# Substitutions in an antibody Fv against a DUF3791 protein

How does an antibody hold a surface that mixes exposed backbone, hydrophobic side chains and charges? Polar groups that lose their water need new partners, while nonpolar groups need a close fit. This site on a bacterial DUF3791 domain-containing protein poses both problems across its N-terminus, an internal loop and the neighbouring helices.

Target sequence: MNANPILLQKKYARVIEAFAQKAGLTLDNALDYFYHSEVYRLVREGVSDMHCMSDAYLADELMEEYQNG

Starting Fv: VH: QVQLQQSGPELVRPGASVKISCKASGYDLTDDAVNWVKQRPGQGLEWIGWINEGLGLIKYNEKFKGKATLTVDKSSSTAFMQLSSLTSEDSAVYFCATYKTASLAYWGQGTTVTVSS VL: DIVMTQAAFSNPVTLGTSASISCRSSKSFSSSLSDRFFYWYLQRPGQSPQLLIYRASERASGVPDRFSGSGSGTDFALRISRVEAEDVGVYYCGQGLISPYTFGTGTKLELK

Computed backbone of the complex, before any changes:
């Protein structure tokens, strides 16, 4: 992954915050869920260039995983 | 409402370069990658590459490396594609497209490039 | 590269009847997450491509429920029930799973 690490950290923080609001979770619980999720694994591994998708898209994918998992 | 407005048709000579613009309104170009797609007459769709200005990333279809150069000007909300060393094979309609829900839901109207000798 | 193969023409259809358009991928979409990067587009004459289906089976916003997508692995289909005049055009499948992203060869839907 060639992205600036600081920009990626800021992106993940925004995604986690959006997910927390959607799911009604604390930020700590949303953070823990995100970093153990399939969504994060796919983003980390660069599958389908998911790391370049919008914050809103990633938060929605994470919410869908949360509701079905 | 999201709109992608592309620059007008281009008639150019072999060996020249052309720069096509794609202006976004109702959409933040730094949120997602902007994709570019080529369509030759009577042929299908061919992915050129994408640029994500917000992350500082560009990815090209290997076939178009050295042919296409992708940039974004954040201040004008405009994505650009420059095509270099034009030949008749570059005569096509070129689209910009970007994402809703990880799918290319928003498309520009297309820009026709005609390379004539 | 993943090659997406479609027949160049559908059988001509009568208004109000159903049509089916097939797409075969040269590589299997063998996990449920892989299906997420399979798409269908319609390009009407003189227009840009319009997204119809994403995630192999999900209708895009504003797309009528007479369009449905199905399939997995290497074989995917788009079904159009009660074909209307506005459905005329070229239908492309597309994949965003493996770079370079590729589109199908296109299937032209024609009315009798």
């Amino acid at each position: 992954m060639n992205a600036n690490p600081i920009l990626l950290q800021k992106k993940y923080a925004r995604v986690i915050e959006a997910f927390a609001q959607k799911a009604g979770l604390t930020l700590d619980n949303a953070l823990d869920y995100f970093y153990h999720s399939e969504v994060y694994r796919l983003v980390r591994e660069g599958v389908s260039d998911m790391h370049c998708m919008s914050d809103a898209y990633l938060a929605d994918e994470l919410m869908e995983e949360y509701q079905n998992g | 409402q999201v709109q992608l407005q592309q620059s007008g048709p281009e008639l150019v000579r072999p060996g020249a370069s052309v720069k096509i613009s794609c202006k976004a309104s109702g959409y933040d170009l730094t949120d997602d990658a902007v994709n570019w797609v080529k369509q030759r007459p009577g042929q299908g769709l061919e992915w050129i590459g994408w640029i994500n200005e917000g992350l500082g990333l560009i990815k090209y279809n290997e076939k178009f490396k050295g042919k296409a150069t992708l940039t974004v000007d954040k201040s004008s909300s405009t994505a650009f594609m420059q095509l270099s060393s034009l030949t008749s094979e570059d005569s096509a309609v070129y689209f910009c497209a970007t994402y809703k829900t990880a799918s290319l839901a928003y498309w520009g109207q297309g820009t026709t490039v005609t390379v004539s000798s | 590269d993943i090659v997406m193969t479609q027949a160049a023409f559908s059988n001509p259809v009568t208004l109000g009847t159903s049509a089916s358009i097939s797409c075969r991928s040269s590589k299997s979409f063998s996990s449920s997450l892989s299906d997420r990067f399979f798409y269908w587009y319609l390009q009407r004459p003189g227009q840009s491509p319009q997204l119809l289906i994403y995630r192999a089976s999900e209708r895009a916003s504003g797309v009528p429920d007479r369009f449905s997508g199905s399939g997995s692995g290497t074989d995917f289909a788009l079904r159009i029930s009660r074909v209307e005049a506005e459905d005329v055009g070229v239908y492309y499948c597309g994949q965003g799973l493996i770079s370079p992203y590729t589109f199908g060869t296109g299937t032209k839907l024609e009315l009798k």

Every structure and binding effect described here is computed, not measured. Antibody residues are marked HC (heavy chain) or LC (light chain), and numbering runs sequentially along each chain rather than following an antibody scheme. Each step is compared with the template, the best design up to that point.

## Step 1: LC leucine 97 to histidine

LC Leu97, in CDR-L3, hydrogen bonds through its backbone to target Ser48. With histidine, predicted binding is essentially unchanged, and the template stays. The new residue only grazes target Val47 and Ser48, suggesting that the leucine side chain contributes little.

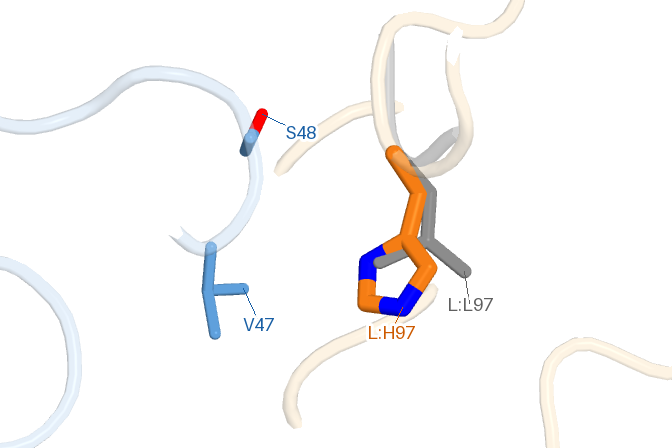
LC leucine 97 to histidine beside target Val47 and Ser48, with the old side chain gray, the new one orange and target residues blue. Here and below, any dashes link polar atoms that lie close in one sampled model; the discussion ignores those that don't recur across predictions.

## Step 2: LC glycine 96 to isoleucine

Next door, LC Gly96 also makes a backbone hydrogen bond to target Ser48. Isoleucine brings no clear predicted change and is not kept. The bond survives, as it needs no particular side chain. Elsewhere, HC Asp31 reaches target Ser54 and Asp55 while contacts with target Lys11 and Met53 drop away, changes that may offset one another.

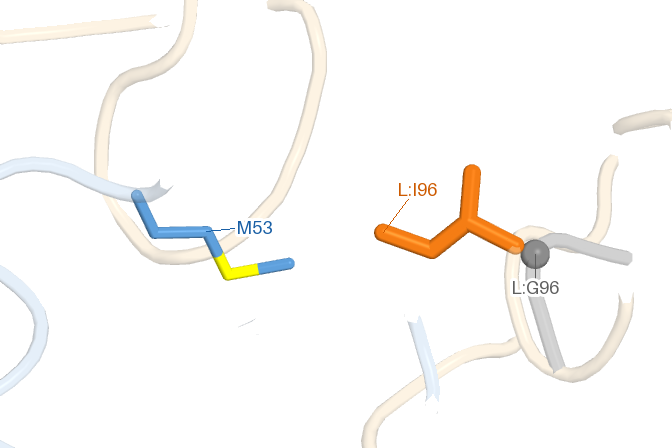
LC glycine 96 to isoleucine, shown with target Met53.

## Step 3: HC aspartate 32 to isoleucine

In CDR-H1, HC Asp32 lies against target Met53 and Ser54 and hydrogen bonds to the serine's backbone. Isoleucine gives a predicted loss, so aspartate remains. The complex cannot be modelled reliably, but a branched hydrocarbon may be a poor neighbour for exposed backbone.

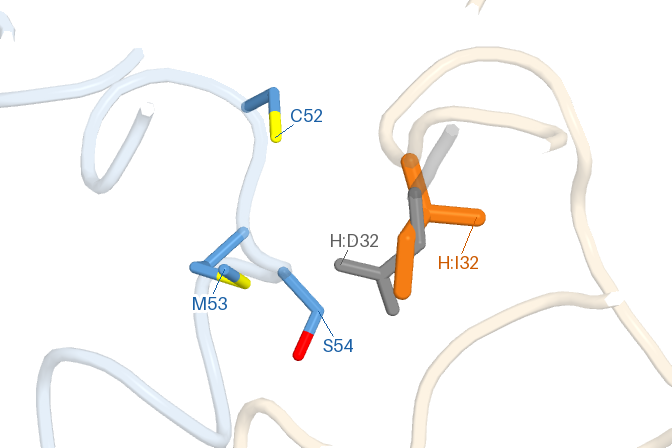
HC aspartate 32 to isoleucine near target Cys52, Met53 and Ser54.

## Step 4: HC leucine 55 to valine, LC phenylalanine 37 to leucine, LC tyrosine 101 to tryptophan

HC Leu55 (CDR-H2) rests on the target helix bearing Leu7, Leu8 and Lys11. LC Phe37 (CDR-L1) touches target Ser48 and Met50, and LC Tyr101 (CDR-L3) hydrogen bonds to target Ser48 and Asp49. Together the substitutions produce a predicted loss and are dropped. No dependable structure emerges, and the cost cannot be assigned to any one of them.

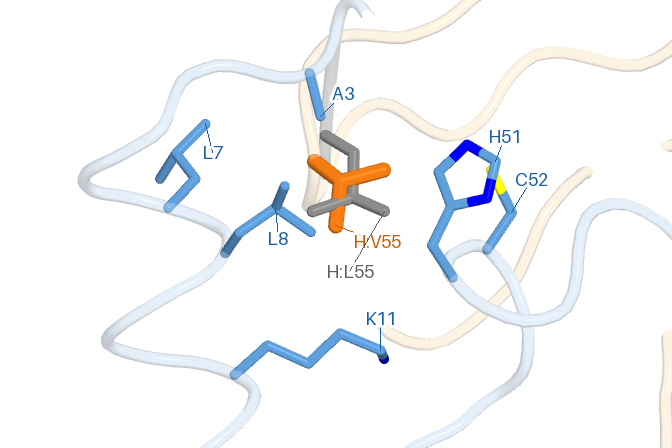
HC leucine 55 to valine among target residues including Leu7, Leu8 and Lys11.

## Step 5: HC glycine 54 to alanine, LC leucine 33 to isoleucine, LC arginine 55 to phenylalanine

HC Gly54 (CDR-H2) brushes target Leu7, LC Leu33 (CDR-L1) meets target Leu42, and LC Arg55 (CDR-L2) forms salt bridges with target Glu61 and Glu64. The result is a predicted loss, and the template stands. The variant's placement is uncertain. Phenylalanine cannot form salt bridges, which offers one possible cause, though that substitution is not isolated.

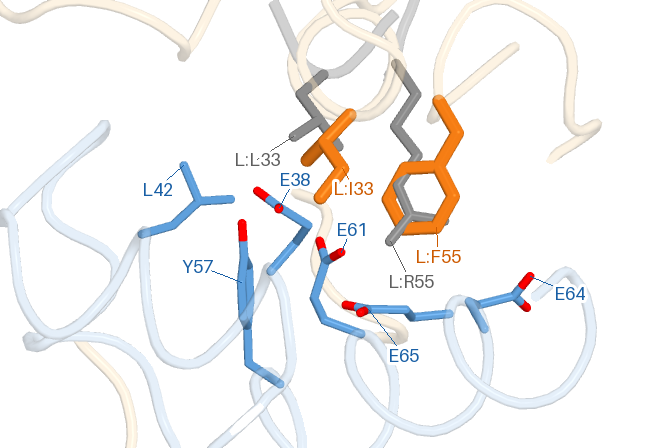
LC arginine 55 to phenylalanine and LC leucine 33 to isoleucine, with target residues including Leu42, Glu61 and Glu64.

## Step 6: HC asparagine 52 to tyrosine

HC Asn52, in CDR-H2, touches target Cys52 and hydrogen bonds to its backbone. Tyrosine delivers a large predicted gain and enters the template. It gives up that bond but still lies against the cysteine, and now hydrogen bonds to target Lys11. HC Leu55 also picks up target Ala3 and His51. The long, polar-tipped ring probably helps by spanning the target's loop and helix.

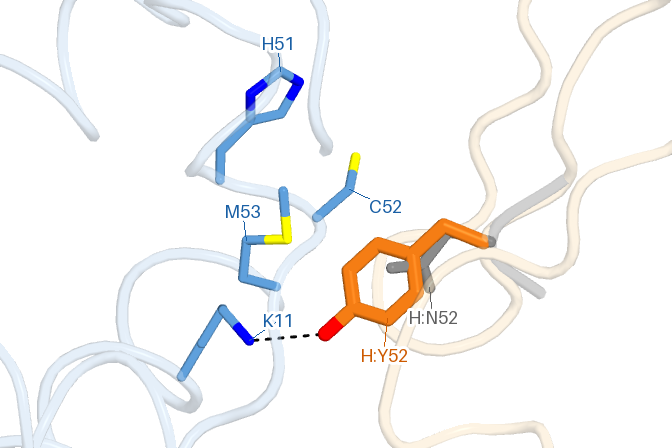
HC asparagine 52 to tyrosine with target Lys11, His51, Cys52 and Met53.

## Step 7: HC threonine 101 to histidine

HC Thr101, in CDR-H3, makes only glancing contact with target Tyr57. A predicted gain follows, and histidine is carried forward. Its own contact is just as light, although LC Arg36 adds a salt bridge to target Glu64. The local contacts do not explain the improvement.

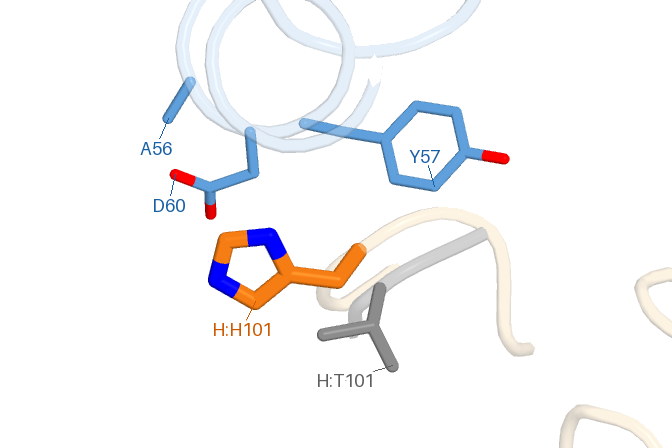
HC threonine 101 to histidine near target Ala56, Tyr57 and Asp60.

## Step 8: HC aspartate 32 to glutamine

In the current template, HC Asp32 sits against target Met53 and Ser54 without its earlier hydrogen bond. Glutamine yields a predicted gain and is kept. It touches the same residues. Meanwhile HC Tyr52 gains target His51, LC Gly96 bonds to target Ser48, and the new LC Arg36 salt bridge disappears. Given the isoleucine result, this spot may prefer a polar side chain, with a neutral one cheaper to bury than a charged one.

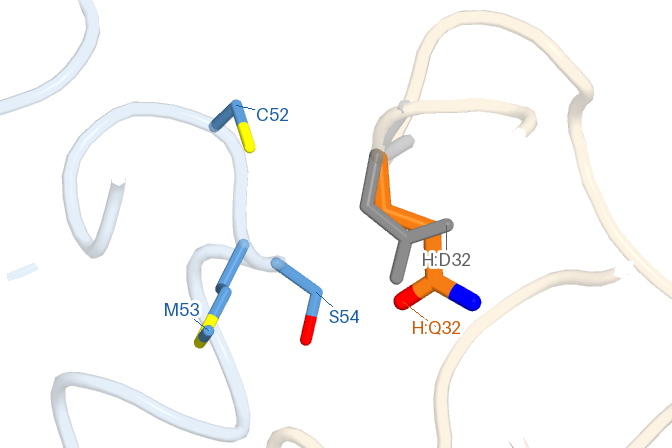
HC aspartate 32 to glutamine beside target Cys52, Met53 and Ser54.

## Step 9: HC tryptophan 50 to asparagine, HC alanine 102 to leucine, LC phenylalanine 37 to leucine

HC Trp50 (CDR-H2) hydrogen bonds to target Asp49 and covers both it and Cys52. HC Ala102 (CDR-H3) touches target Met53 and Tyr57, while LC Phe37 meets target Ser48 and Met50. The predicted loss is large, and the set is discarded. HC Asn50 retains the hydrogen bond without the packing, and target Met50 now contacts HC Leu102 instead of LC residue 37. Either the missing indole or crowding by the larger CDR-H3 residue could be responsible.

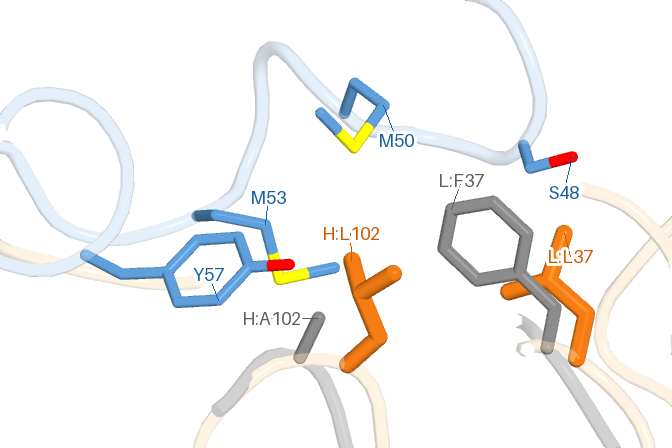
HC alanine 102 to leucine and LC phenylalanine 37 to leucine, with target Ser48, Met50, Met53 and Tyr57.

## Step 10: HC alanine 102 to methionine

Here HC Ala102, against target Met53 and Tyr57, changes alone. Methionine causes a large predicted loss and is rejected. It keeps both contacts and reaches target Met50, which LC Phe37 no longer touches. Although the surroundings are hydrophobic, there seems to be too little room for a long side chain.

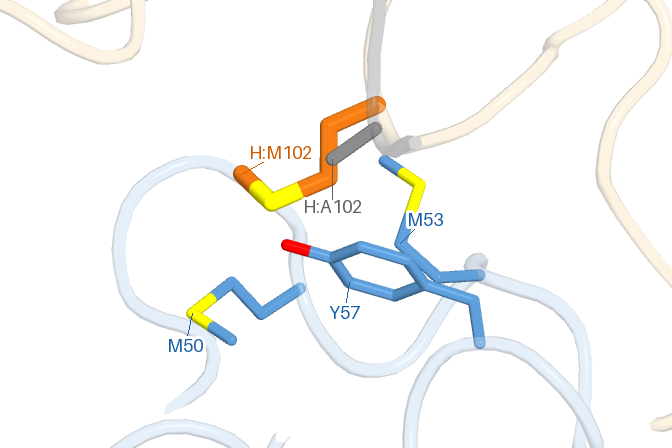
HC alanine 102 to methionine among target Met50, Met53 and Tyr57.

## Step 11: HC glutamine 32 to tyrosine, HC tryptophan 50 to glutamate, HC alanine 102 to methionine

HC Gln32 contacts target Met53 and Ser54, HC Trp50 target Asp49 and Cys52, and HC Ala102 target Met53 and Tyr57. The combination shows a large predicted loss, leaving the template as it is. There is no trustworthy model of the complex. Methionine is already costly alone, and glutamate may add repulsion from target Asp49.

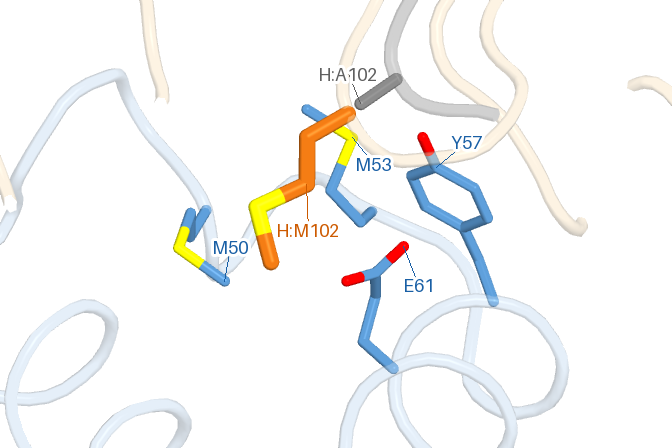
HC alanine 102 to methionine with target Met50, Met53, Tyr57 and Glu61.

## Step 12: LC phenylalanine 37 to histidine

The ring of LC Phe37 leans on target Ser48 and Met50. Predicted binding holds level with histidine, so phenylalanine stays. Histidine touches the serine but not the methionine, and LC Gly96 loses its bond to target Ser48. Neither lost interaction appears decisive.

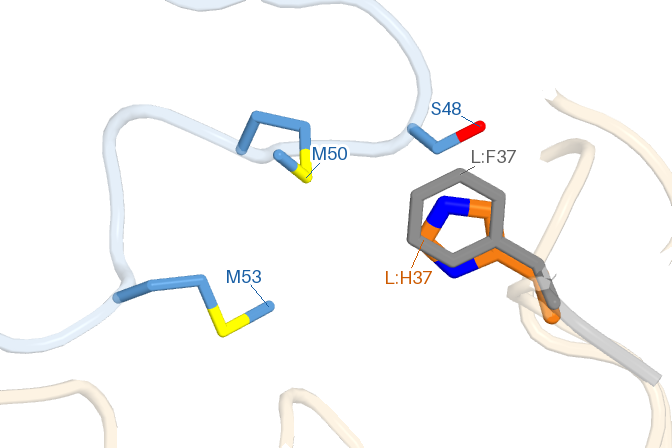
LC phenylalanine 37 to histidine near target Ser48, Met50 and Met53.

## Step 13: LC phenylalanine 37 to leucine

Leucine now replaces the same ring over target Ser48 and Met50. Neither a predicted gain nor a loss is apparent, and the template is retained. LC Leu37 only skims the serine. This tolerance suggests that the losses in steps 4 and 9 arise mainly from the accompanying substitutions.

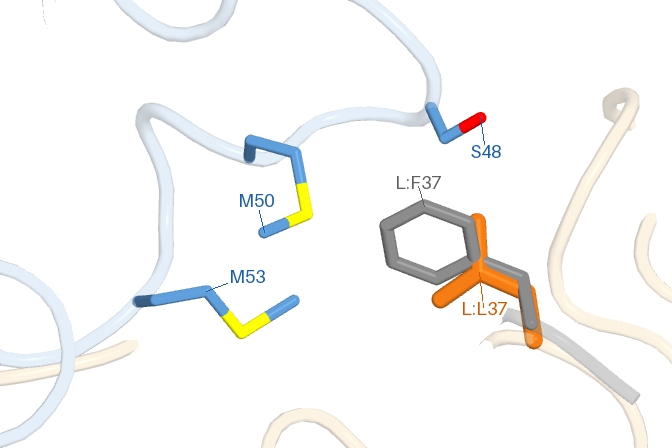
LC phenylalanine 37 to leucine near target Ser48, Met50 and Met53.

## Step 14: HC alanine 33 to arginine

HC Ala33, in CDR-H1, shares a backbone-to-backbone hydrogen bond with target Cys52. Arginine leads to a predicted loss and is not adopted. It forms a salt bridge with target Asp49, bonds to the backbone of target Ser48 and Asp49, and lies along target Cys52 and Met53. However, the original backbone bond goes, HC Tyr52 leaves target His51, and HC Leu55 leaves target Ala3. Making room for arginine probably costs more than its new bonds return.

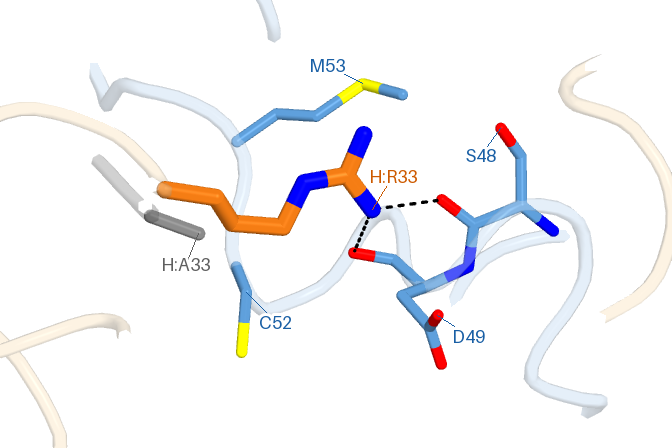
HC alanine 33 to arginine with target Ser48, Asp49, Cys52 and Met53.

## Step 15: HC alanine 33 to tryptophan

Tryptophan takes the place of HC Ala33 and its backbone link to target Cys52. The outcome is a large predicted loss, so alanine remains. No reliable binding geometry is found. Together with arginine, this points to a space too tight for bulky residues.

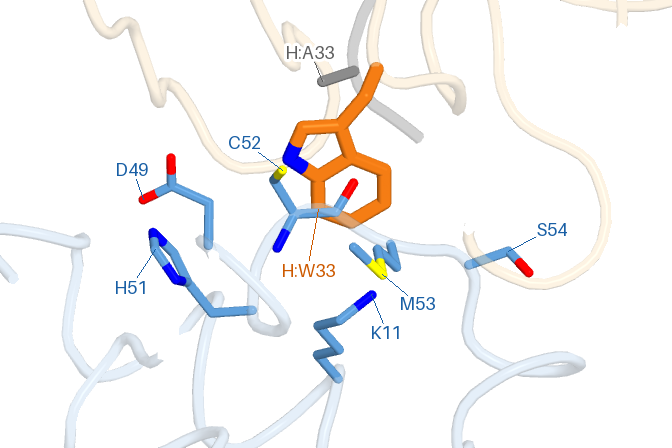
HC alanine 33 to tryptophan, laid onto the template's pose, with target residues including Asp49, His51, Cys52 and Met53.

## Step 16: HC glycine 56 to aspartate, HC leucine 57 to aspartate, HC alanine 102 to glycine

In CDR-H2, HC Gly56 has no lasting target contact and HC Leu57 touches target Ala3. HC Ala102 meets target Met53 and Tyr57. The three give a predicted gain and all join the template. HC Asp57 hydrogen bonds to the backbone of target Asn2 and Ala3 and to target His51, while HC Asp56 and HC Gly102 make only faint contacts. HC Leu55 trades its contact with target His51 for a backbone bond to target Asn4, and HC Trp50 now reaches that histidine. A carboxylate anchoring the target's N-terminus is a plausible explanation, but the credit belongs to the set.

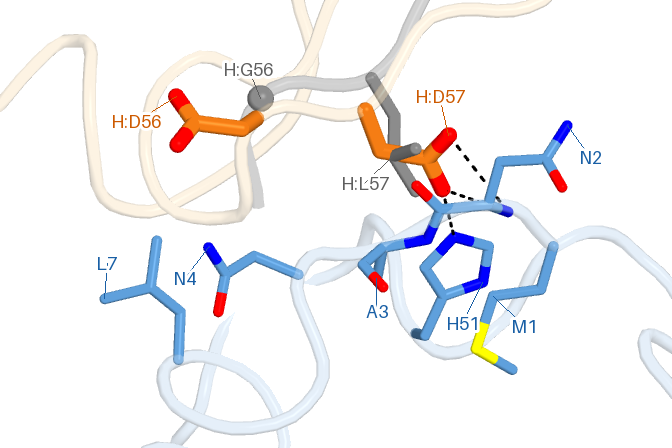
HC leucine 57 to aspartate and HC glycine 56 to aspartate, with target residues including Asn2, Ala3, Asn4 and His51.

## Step 17: LC tyrosine 101 to phenylalanine

LC Tyr101 covers target Ser48 and Asp49, hydrogen bonding to the aspartate's side chain and backbone. Removing its hydroxyl leaves predicted binding about the same, and tyrosine is retained. Phenylalanine preserves the packing, and LC Phe37 gains target Val47. The lost hydrogen bonds may do little more than repay the cost of removing water from the hydroxyl.

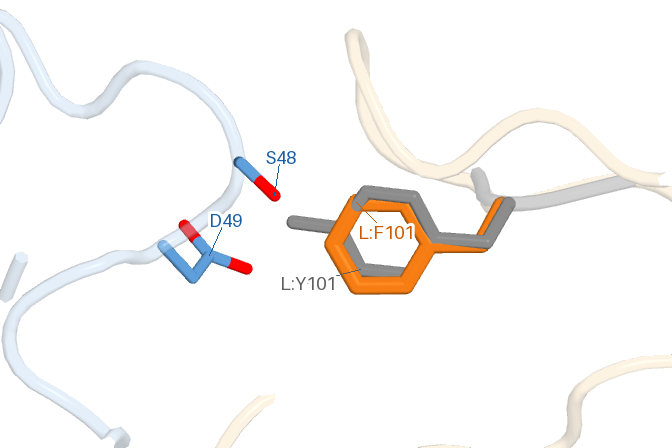
LC tyrosine 101 to phenylalanine beside target Ser48 and Asp49.

## Step 18: HC aspartate 57 to tryptophan

HC Asp57 holds target Asn2, Ala3 and His51 through hydrogen bonds. A large predicted loss comes with tryptophan, and aspartate stays. The indole spreads over those residues and target Met1 but makes none of the bonds. HC Leu55 also loses its bond to target Asn4, and HC Trp50 its contact with target His51. This corner appears to favor compact polar pairing over broad contact.

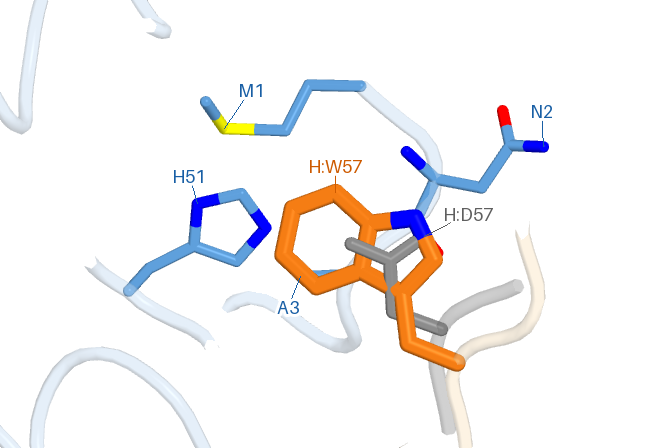
HC aspartate 57 to tryptophan with target Met1, Asn2, Ala3 and His51.

## The resulting design

The best design is the template from step 16: VH: QVQLQQSGPELVRPGASVKISCKASGYDLTDQAVNWVKQRPGQGLEWIGWIYEGLDDIKYNEKFKGKATLTVDKSSSTAFMQLSSLTSEDSAVYFCATYKHGSLAYWGQGTTVTVSS VL: DIVMTQAAFSNPVTLGTSASISCRSSKSFSSSLSDRFFYWYLQRPGQSPQLLIYRASERASGVPDRFSGSGSGTDFALRISRVEAEDVGVYYCGQGLISPYTFGTGTKLELK

It differs from the start at HC Gln32, Tyr52, Asp56, Asp57, His101 and Gly102, with the LC unchanged. Its predicted gain over the starting Fv is large, and its interface is modelled with confidence.

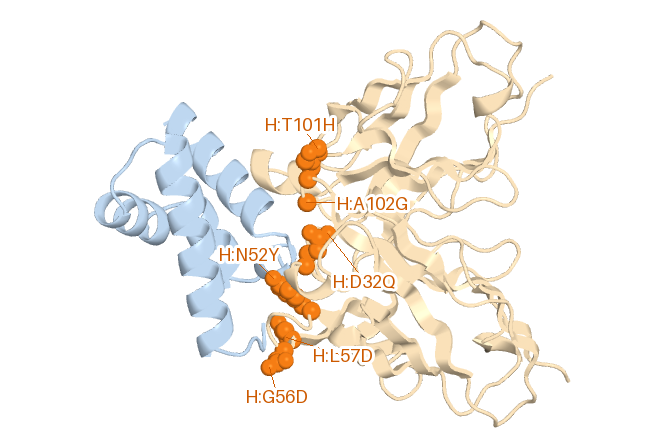
The whole final complex, with the target pale blue, the binder pale orange and side chains that differ from the start as orange spheres.

## What this target wants from a binder

The predictions favor an HC grip on the target loop from Asp49 to Ser54, extended toward the target's N-terminus. Single substitutions support tyrosine at HC 52, reaching target Lys11, and neutral, polar glutamine at HC 32. Histidine at HC 101 is also favored, for unclear reasons. At HC 57, a small hydrogen bond acceptor fares much better than a bulky aromatic.

HC Trp50 and Lys59 engage target Asp49, HC Leu55 covers the target's first helix, and LC Arg36 and Arg55 pair with target glutamates. These look worth preserving, although none is varied alone. The LC positions around target Ser48 are more forgiving: 37, 96 and 97 accept the single substitutions tried, and LC 101 can do without its hydroxyl.

The predictions favor small residues at HC 33 and HC 102. They argue against isoleucine at HC 32 and against added bulk at HC 33, 57 or 102, even when the larger side chain touches more of the target.